Biochemist: The target is a bacterial thioredoxin family protein: MNKNKLRIELLLASPPTGKCQKLLNMVESIKDEVDRDVKLDVYFAGSSNTKTPSEGYKKAVRSKRIRIPASFVNGEKFSEKKIPKKEDFINKISQY

The starting nanobody, numbered sequentially like the target, is: EVQLVESGGGLVQAGGSLRLSCVASGIDISNRLMAWYRQPPGNERDWVATIYQDNAIYADSVKGRFTVSRDNAKNTLYLQMNSLEPEDTATYYCWDFPNGIWGQGTLVTVSS

Backbone model:
């Protein structure tokens, strides 16, 4: 296993909102800045996924209470509805 | 400076097909959230389709008839429109979500 690997999953509205744009842009910027092997998967609410979501993502979505947009780091929900600060996202990533 | 230029609109009979193009400059569309919207005459703009990488979503009214795609080498977004109906008559716009920028639009007229 490569402990330098990181998976980020985003759940965006369908159609995406301005908050969705802000979150996606932030995560793309982080992906370019961190010295990590980042896999970014983007899902749209109510749509079929072409990729296998993490178990944590599946649990959160099954509850039907998740607020959009949402982010997951290595299958753990990190944010929903509110867009986190970039530095907080980076700090969360450093815990893995 | 970001620019989006739509083309490929025209007059087509119901049941026909048309492919719209949106050529982008100032951005690389391959890793961007892009969309198609349309504005029927005398109405507000309606969402048509959104694409991020190889993931695309569509308005219910166009599912199964319209396909969004892109050619990264040409920095161009496409909208393939099949089985066109008079209700598809509109000016079609390409949209770059990150910058909130519209193109100039391209007019599609579907006659019965």
């Amino acid at each position: 296993m490569n402990k330098n690997k990181l998976r980020i999953e985003l759940l965006l509205a369908s159609p995406p909102t301005g908050k969705c744009q802000k979150l996606l842009n932030m995560v793309e910027s982080i992906k370019d800045e961190v010295d990590r092997d980042v896999k970014l998967d983007v899902y749209f609410a109510g749509s079929s996924n072409t990729k296998t979501p993490s178990e944590g993502y599946k649990k959160a979505v099954r509850s039907k209470r998740i607020r959009i947009p949402a982010s997951f780091v290595n299958g753990e929900k990190f944010s929903e509805k509110k867009i986190p600060k970039k530095e907080d996202f980076i700090n969360k990533i450093s815990q893995y | 400076e970001v620019q989006l230029v739509e083309s490929g609109g025209g007059l087509v009979q119901a049941g026909g097909s048309l492919r719209l193009s949106c050529v982008a400059s100032g951005i690389d569309i391959s890793n961007r959230l892009m969309a198609w919207y349309r504005q029927p005459p005398g109405n507000e703009r309606d969402w048509v389709a959104t694409i991020y990488q190889d993931n695309a979503i569509y308005a219910d009214s166009v599912k199964g008839r319209f396909t969004v795609s892109r050619d990264n080498a040409k920095n161009t977004l496409y909208l393939q429109m099949n089985s066109l109906e008079p209700e598809d008559t509109a000016t079609y716009y390409c949209w770059d979500f990150p910058n909130g920028i519209w193109g100039q639009g391209t007019l599609v007229t579907v006659s019965s």

Structural biologist: All structures and outcomes here come from computation, not from experiment.

Biochemist: The first trial puts methionine in place of the binder's Leu33 and arginine in place of its Pro98. What is the expected outcome?

Structural biologist: Binding is likely improved. In CDR1, Met33 rests against the target's Pro16, Leu24 and Phe44, as leucine does. In CDR3, where proline only leans on the target's Asn25, Arg98 makes a backbone hydrogen bond to it and a salt bridge with Glu28. The binder's Gln53 also gains a hydrogen bond to the target's Leu40 backbone. Arginine may drive the gain, but neither mutation is isolated. Both carry forward into the template, the best design so far.

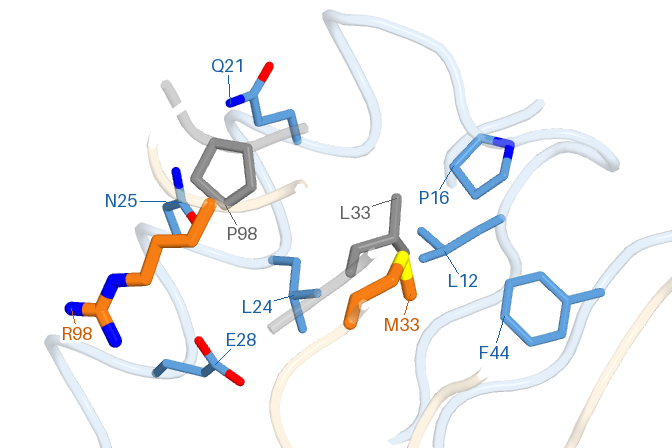
Methionine replacing Leu33 and arginine replacing Pro98 near the target's Leu24, Asn25 and Glu28, with old side chains gray, new ones orange and target residues blue. Each close-up shows one of several predicted models, with close polar atoms joined by dashes; only those that persist from model to model count as bonds in the text.

Biochemist: Is complex formation favoured by tryptophan in place of Ile57?

Structural biologist: It is predicted to be disfavoured. This CDR2 isoleucine nestles against the target's Ser14 and Phe44. Tryptophan hydrogen-bonds to Ser14 and touches Pro15, Pro16 and Phe44, but the binder's Met33 loses Phe44, its Phe97 loses Pro16, and Gln53 loses its bond to Leu40. The bulky ring probably displaces its neighbours.

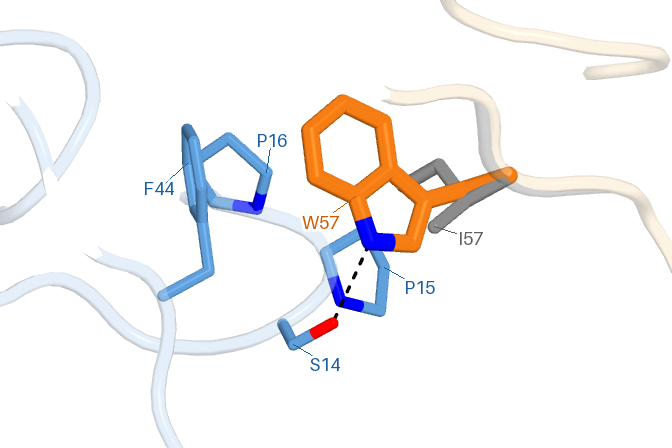
Tryptophan replacing Ile57 near the target's Ser14 and Phe44, with the old binder laid onto the new pose.

Biochemist: Are aspartate in place of Asn31 and proline in place of Tyr52 harmful or helpful?

Structural biologist: Very harmful, by prediction, and no reliable pose emerges. In the template, CDR2's Tyr52 lies against the target's Leu24 and Val42 and hydrogen-bonds to Glu28, which CDR1's Asn31 only grazes. Proline could distort the loop, and aspartate could repel Glu28.

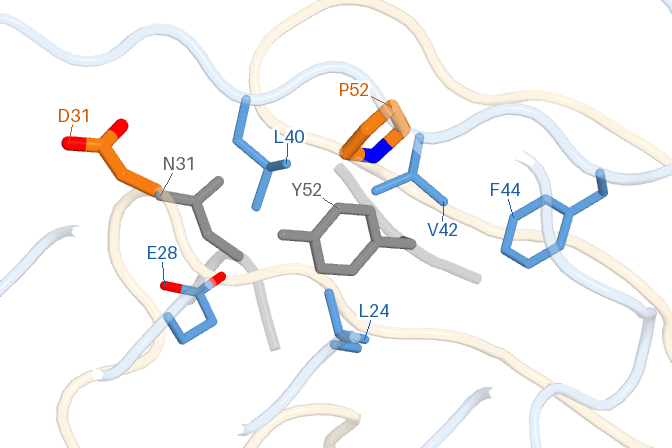
Proline replacing Tyr52 and aspartate replacing Asn31, with the target's Leu24, Glu28 and Val42.

Biochemist: Should glutamine in place of Asn55 keep, gain or lose binding?

Structural biologist: It is likely to gain binding. In the template, this CDR2 asparagine hydrogen-bonds to the target's Thr50, whereas glutamine settles against the target's Phe44. Its extra methylene may help it cover the ring while keeping a polar tip. Gln55 joins the template.

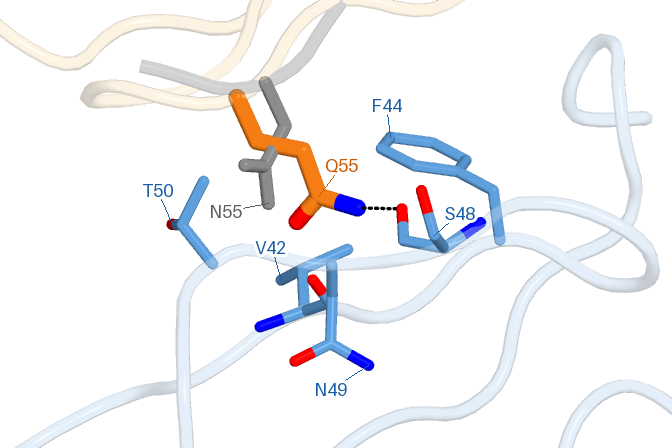
Glutamine replacing Asn55 near the target's Phe44 and Thr50.

Biochemist: Are phenylalanine in place of Asn31 and lysine in place of Arg98 bad news for binding?

Structural biologist: No, the prediction is neutral. Phe31 finds no lasting contact. Lys98 keeps the packing and backbone bond with the target's Asn25, but lacks arginine's backbone bond to Gln21 and salt bridge with Glu28. That bridge therefore looks dispensable. The template stays.

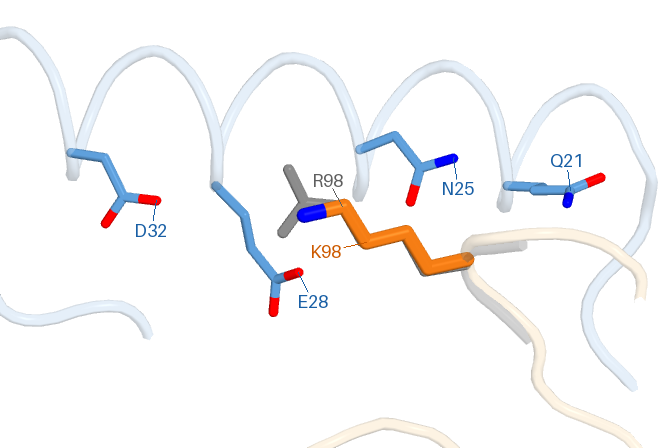
Lysine replacing Arg98 near the target's Asn25 and Glu28.

Biochemist: How do isoleucine in place of Tyr52 and asparagine in place of Ile57 alter the interaction?

Structural biologist: The modelled interaction is greatly diminished. Ile52 touches the target's Val42 and Phe44, but gives up Leu24 and the hydrogen bond to Glu28. Asn57 still meets Phe44 and hydrogen-bonds to the target's Ser14 and Ser47, while the binder's Gln55 loses Phe44 and Arg98 its bond to Asn25. The new polar contacts apparently cannot repay those losses.

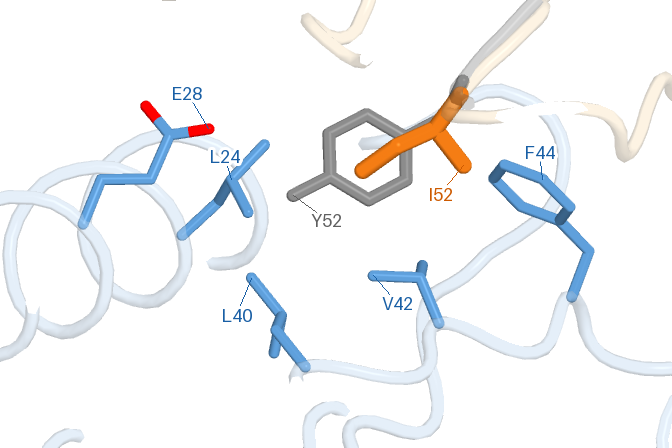
Isoleucine replacing Tyr52 near the target's Leu24, Glu28 and Val42.

Biochemist: What is expected from threonine in place of Met33 with valine in place of Tyr52?

Structural biologist: Binding is likely impaired. Thr33 keeps the target's Leu24 and hydrogen-bonds to Glu28, but misses Pro16 and Phe44. Val52 trades Leu24 and Glu28 for Phe44. Despite gains elsewhere, including a salt bridge from the binder's Asp54 to the target's Lys51, CDR3 loses backbone bonds to Gln21 and Asn25. Two smaller side chains probably underfill this hydrophobic patch.

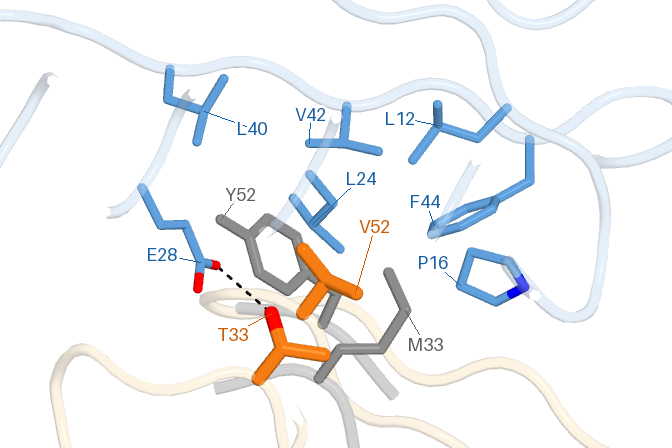
Valine replacing Tyr52 and threonine replacing Met33 near the target's Pro16, Leu24 and Phe44.

Biochemist: Does serine in place of Asp54 favour or disfavour the complex?

Structural biologist: Neither; predicted formation is about the same. This CDR2 aspartate only brushes the target's Thr50 and Lys51, and serine makes no persistent contact, so little seems at stake. The template keeps Asp54.

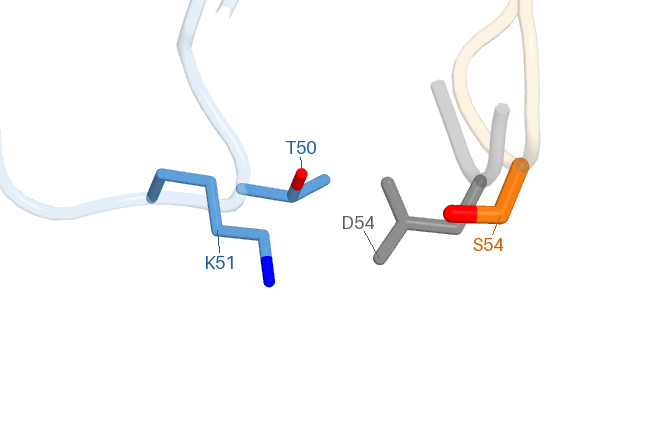
Serine replacing Asp54 near the target's Thr50 and Lys51.

Biochemist: Do isoleucine in place of Met33 and threonine in place of Ile57 help or harm?

Structural biologist: They are predicted to do considerable harm. Ile33 holds only the target's Leu24, dropping Pro16 and Phe44. Thr57 keeps isoleucine's contacts and adds hydrogen bonds to the target's Ser14 and Ser47, but the binder's Tyr52 shifts from Leu24 to Phe44, and Arg98 loses its bond to Asn25. Branching near the backbone may limit reach at position 33, as with threonine, though either mutation could be responsible.

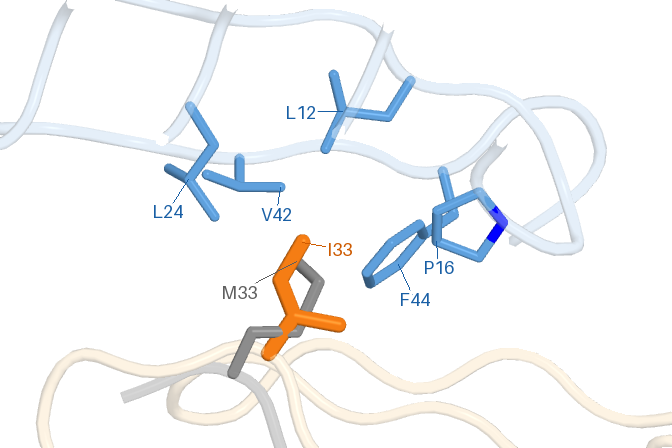
Isoleucine replacing Met33 near the target's Pro16, Leu24 and Phe44.

Biochemist: Would leucine in place of Phe97 and lysine in place of Gly100 keep, gain or lose binding?

Structural biologist: They are likely to lose binding. In CDR3, Phe97 spans the target's Pro16, Cys20, Gln21 and Leu24, with a backbone hydrogen bond to Gln21. Leucine retains only the packing against Gln21, and Arg98 loses its bond to Asn25. Gly100 skims Gln21, and lysine finds no stable partner. The broad ring seems to be missed.

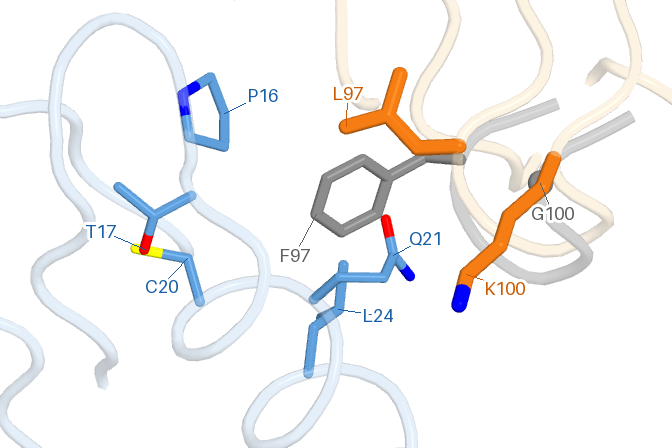
Leucine replacing Phe97 and lysine replacing Gly100, with the target's Pro16, Gln21 and Leu24.

Biochemist: Is it bad news to have tyrosine in place of Ile57 and aspartate in place of Phe97?

Structural biologist: Yes, predicted binding suffers badly. There is no trustworthy pose, so I can only infer why. Aspartate would put a charge against the target's nonpolar Pro16 and Leu24, and tyrosine might crowd the space by Ser14 and Phe44 that isoleucine fits.

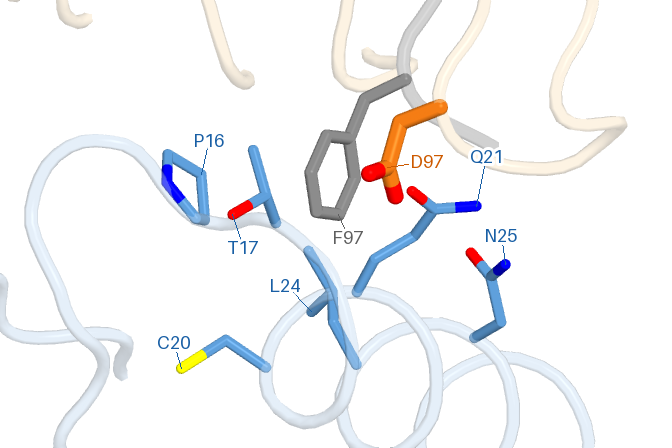
Aspartate replacing Phe97, with the target's Pro16, Gln21 and Leu24.

Biochemist: What do phenylalanine in place of Tyr52 and leucine in place of Phe97 do to the interaction?

Structural biologist: They diminish it in the model. Without the hydroxyl, Phe52 cannot hydrogen-bond to the target's Glu28, and it swaps Leu24 for Phe44. Leu97 again touches only Gln21, though it keeps the backbone bond. Arg98 gains a salt bridge with the target's Asp32 but loses its bond to Asn25. Leu97 features in an earlier setback too, so the hydroxyl's own worth is unclear.

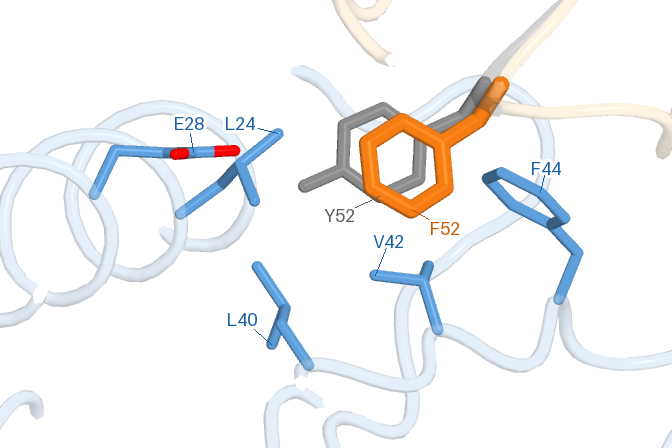
Phenylalanine replacing Tyr52 near the target's Leu24, Glu28 and Val42.

Biochemist: What is the outlook for tryptophan in place of the binder's Thr50 and leucine in place of Arg98?

Structural biologist: Binding is likely much impaired. This CDR2 threonine hardly reaches the target's Pro16. Tryptophan presses on Pro16 and Gln21, while the binder's Met33 loses Pro16, Tyr52 loses Leu24 and Gln55 loses Phe44, which suggests crowding. Leu98 still touches Asn25 but makes none of arginine's polar contacts.

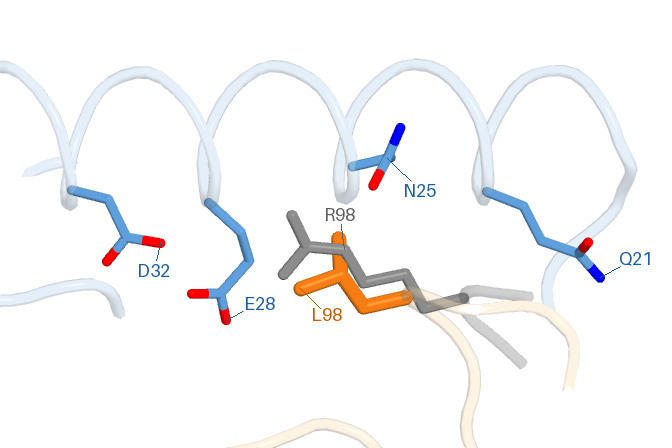
Leucine replacing Arg98 near the target's Gln21, Asn25 and Glu28.

Biochemist: Is the complex favoured by histidine in place of Arg32 and arginine in place of Gln53?

Structural biologist: It is favoured, according to the prediction. Neither residue at CDR1 position 32 holds a steady contact. In CDR2, Gln53 hydrogen-bonds to the target's Lys51 and Leu40 backbone. Arg53 keeps the Leu40 bond and forms a salt bridge with Glu28, despite the target's positive Lys31 nearby. The binder's Asp54 now pairs with Lys51. Those charge pairs plausibly explain the gain, though histidine may contribute indirectly. Both mutations enter the template.

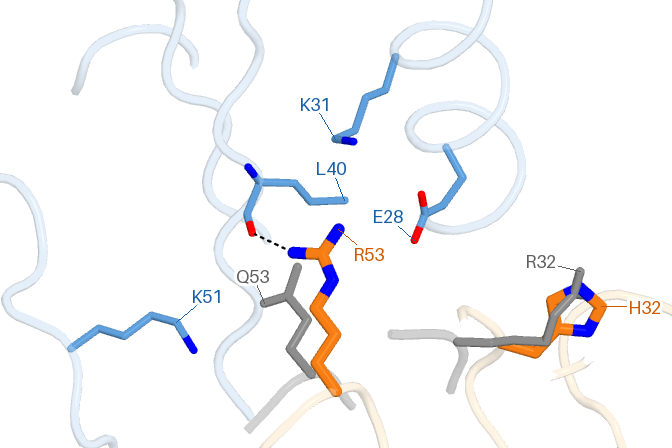
Arginine replacing Gln53 and histidine replacing Arg32, with the target's Glu28, Lys31 and Leu40.

Biochemist: Are alanine in place of Phe97 and serine in place of Asn99 helpful or harmful?

Structural biologist: Harmful, the model suggests. Ala97 still touches the target's Gln21, but loses the backbone bond to it and the contact with Pro16. Ser99 gives up asparagine's marginal contact with Gln21. The binder's Trp95 meets Gln21, while Arg53 loses its bond to Leu40. A methyl group probably covers too little surface.

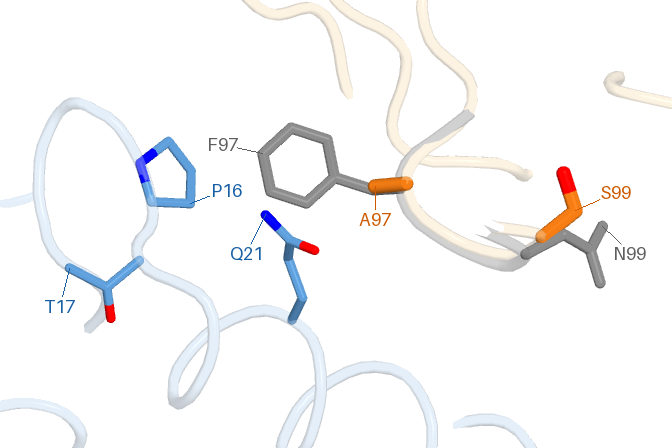
Alanine replacing Phe97 and serine replacing Asn99 near the target's Pro16 and Gln21.

Biochemist: Should glycine in place of Asn31 with alanine in place of Phe97 keep, gain or lose binding?

Structural biologist: It is likely to lose binding. Glycine forfeits only a glancing contact with the target's Glu28, while Ala97 again misses Pro16 and the bond to Gln21. Asp54 also loses its bridge to the target's Lys51. Two setbacks sharing Ala97 point toward the missing ring.

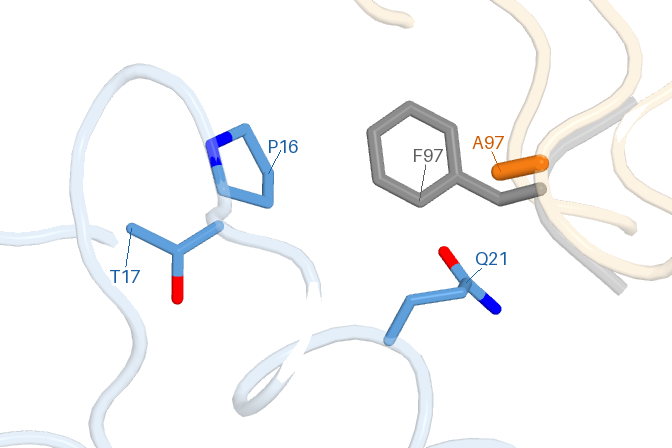
Alanine replacing Phe97 near the target's Pro16 and Gln21.

Biochemist: Are leucine in place of Phe97 and tyrosine in place of Arg98 bad news?

Structural biologist: Yes, binding is expected to suffer. Leu97 loses the target's Pro16 and the bond to Gln21. Tyr98 leans on Asn25 without the backbone bond, which is Arg98's one clear contact in this template. CDR2 also loses its links to Leu40 and Lys51, so the damage appears to spread beyond CDR3.

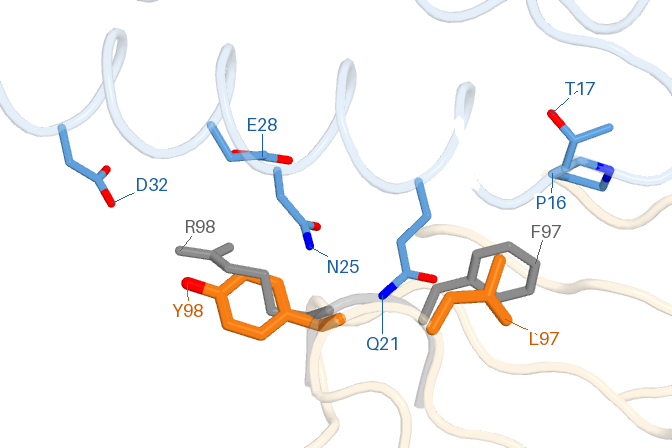
Leucine replacing Phe97 and tyrosine replacing Arg98 near the target's Pro16, Gln21 and Asn25.

Biochemist: Which design comes out best overall?

Structural biologist: The one carrying His32, Met33, Arg53, Gln55 and Arg98. It is predicted to bind far better than the start, with a confidently modelled interface: EVQLVESGGGLVQAGGSLRLSCVASGIDISNHMMAWYRQPPGNERDWVATIYRDQAIYADSVKGRFTVSRDNAKNTLYLQMNSLEPEDTATYYCWDFRNGIWGQGTLVTVSS

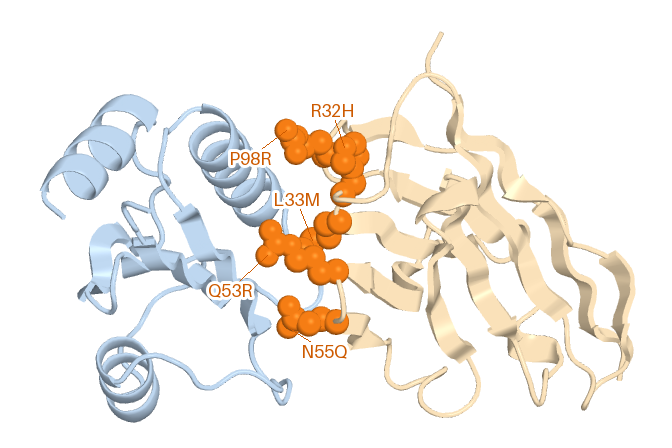
The whole final complex, with the target pale blue, the binder pale orange and side chains that differ from the start as orange spheres.

Biochemist: What does this target want from a binder?

Structural biologist: The predictions favour close nonpolar coverage of the target's Pro16, Leu24, Val42 and Phe44. On the binder, that means flexible methionine at 33, tyrosine at 52 with its hydroxyl toward Glu28, compact isoleucine at 57 and phenylalanine at 97, alongside framework Trp47 against the target's Pro15.

Around that core, they favour glutamine at 55, covering Phe44 and bonding to the Val42 backbone, arginine at 53 opposite Glu28, and arginine or lysine at 98 beside Asn25. Positions 31 and 54 look more tolerant, although Asp54 ends up paired with the target's Lys51.

Most mutations come in pairs, so individual blame is tentative. Still, the predictions argue against bulky rings at 50 or 57, short branched residues at 33, shrinking Tyr52 or Phe97, and polar replacements for Ile57, even when they add hydrogen bonds.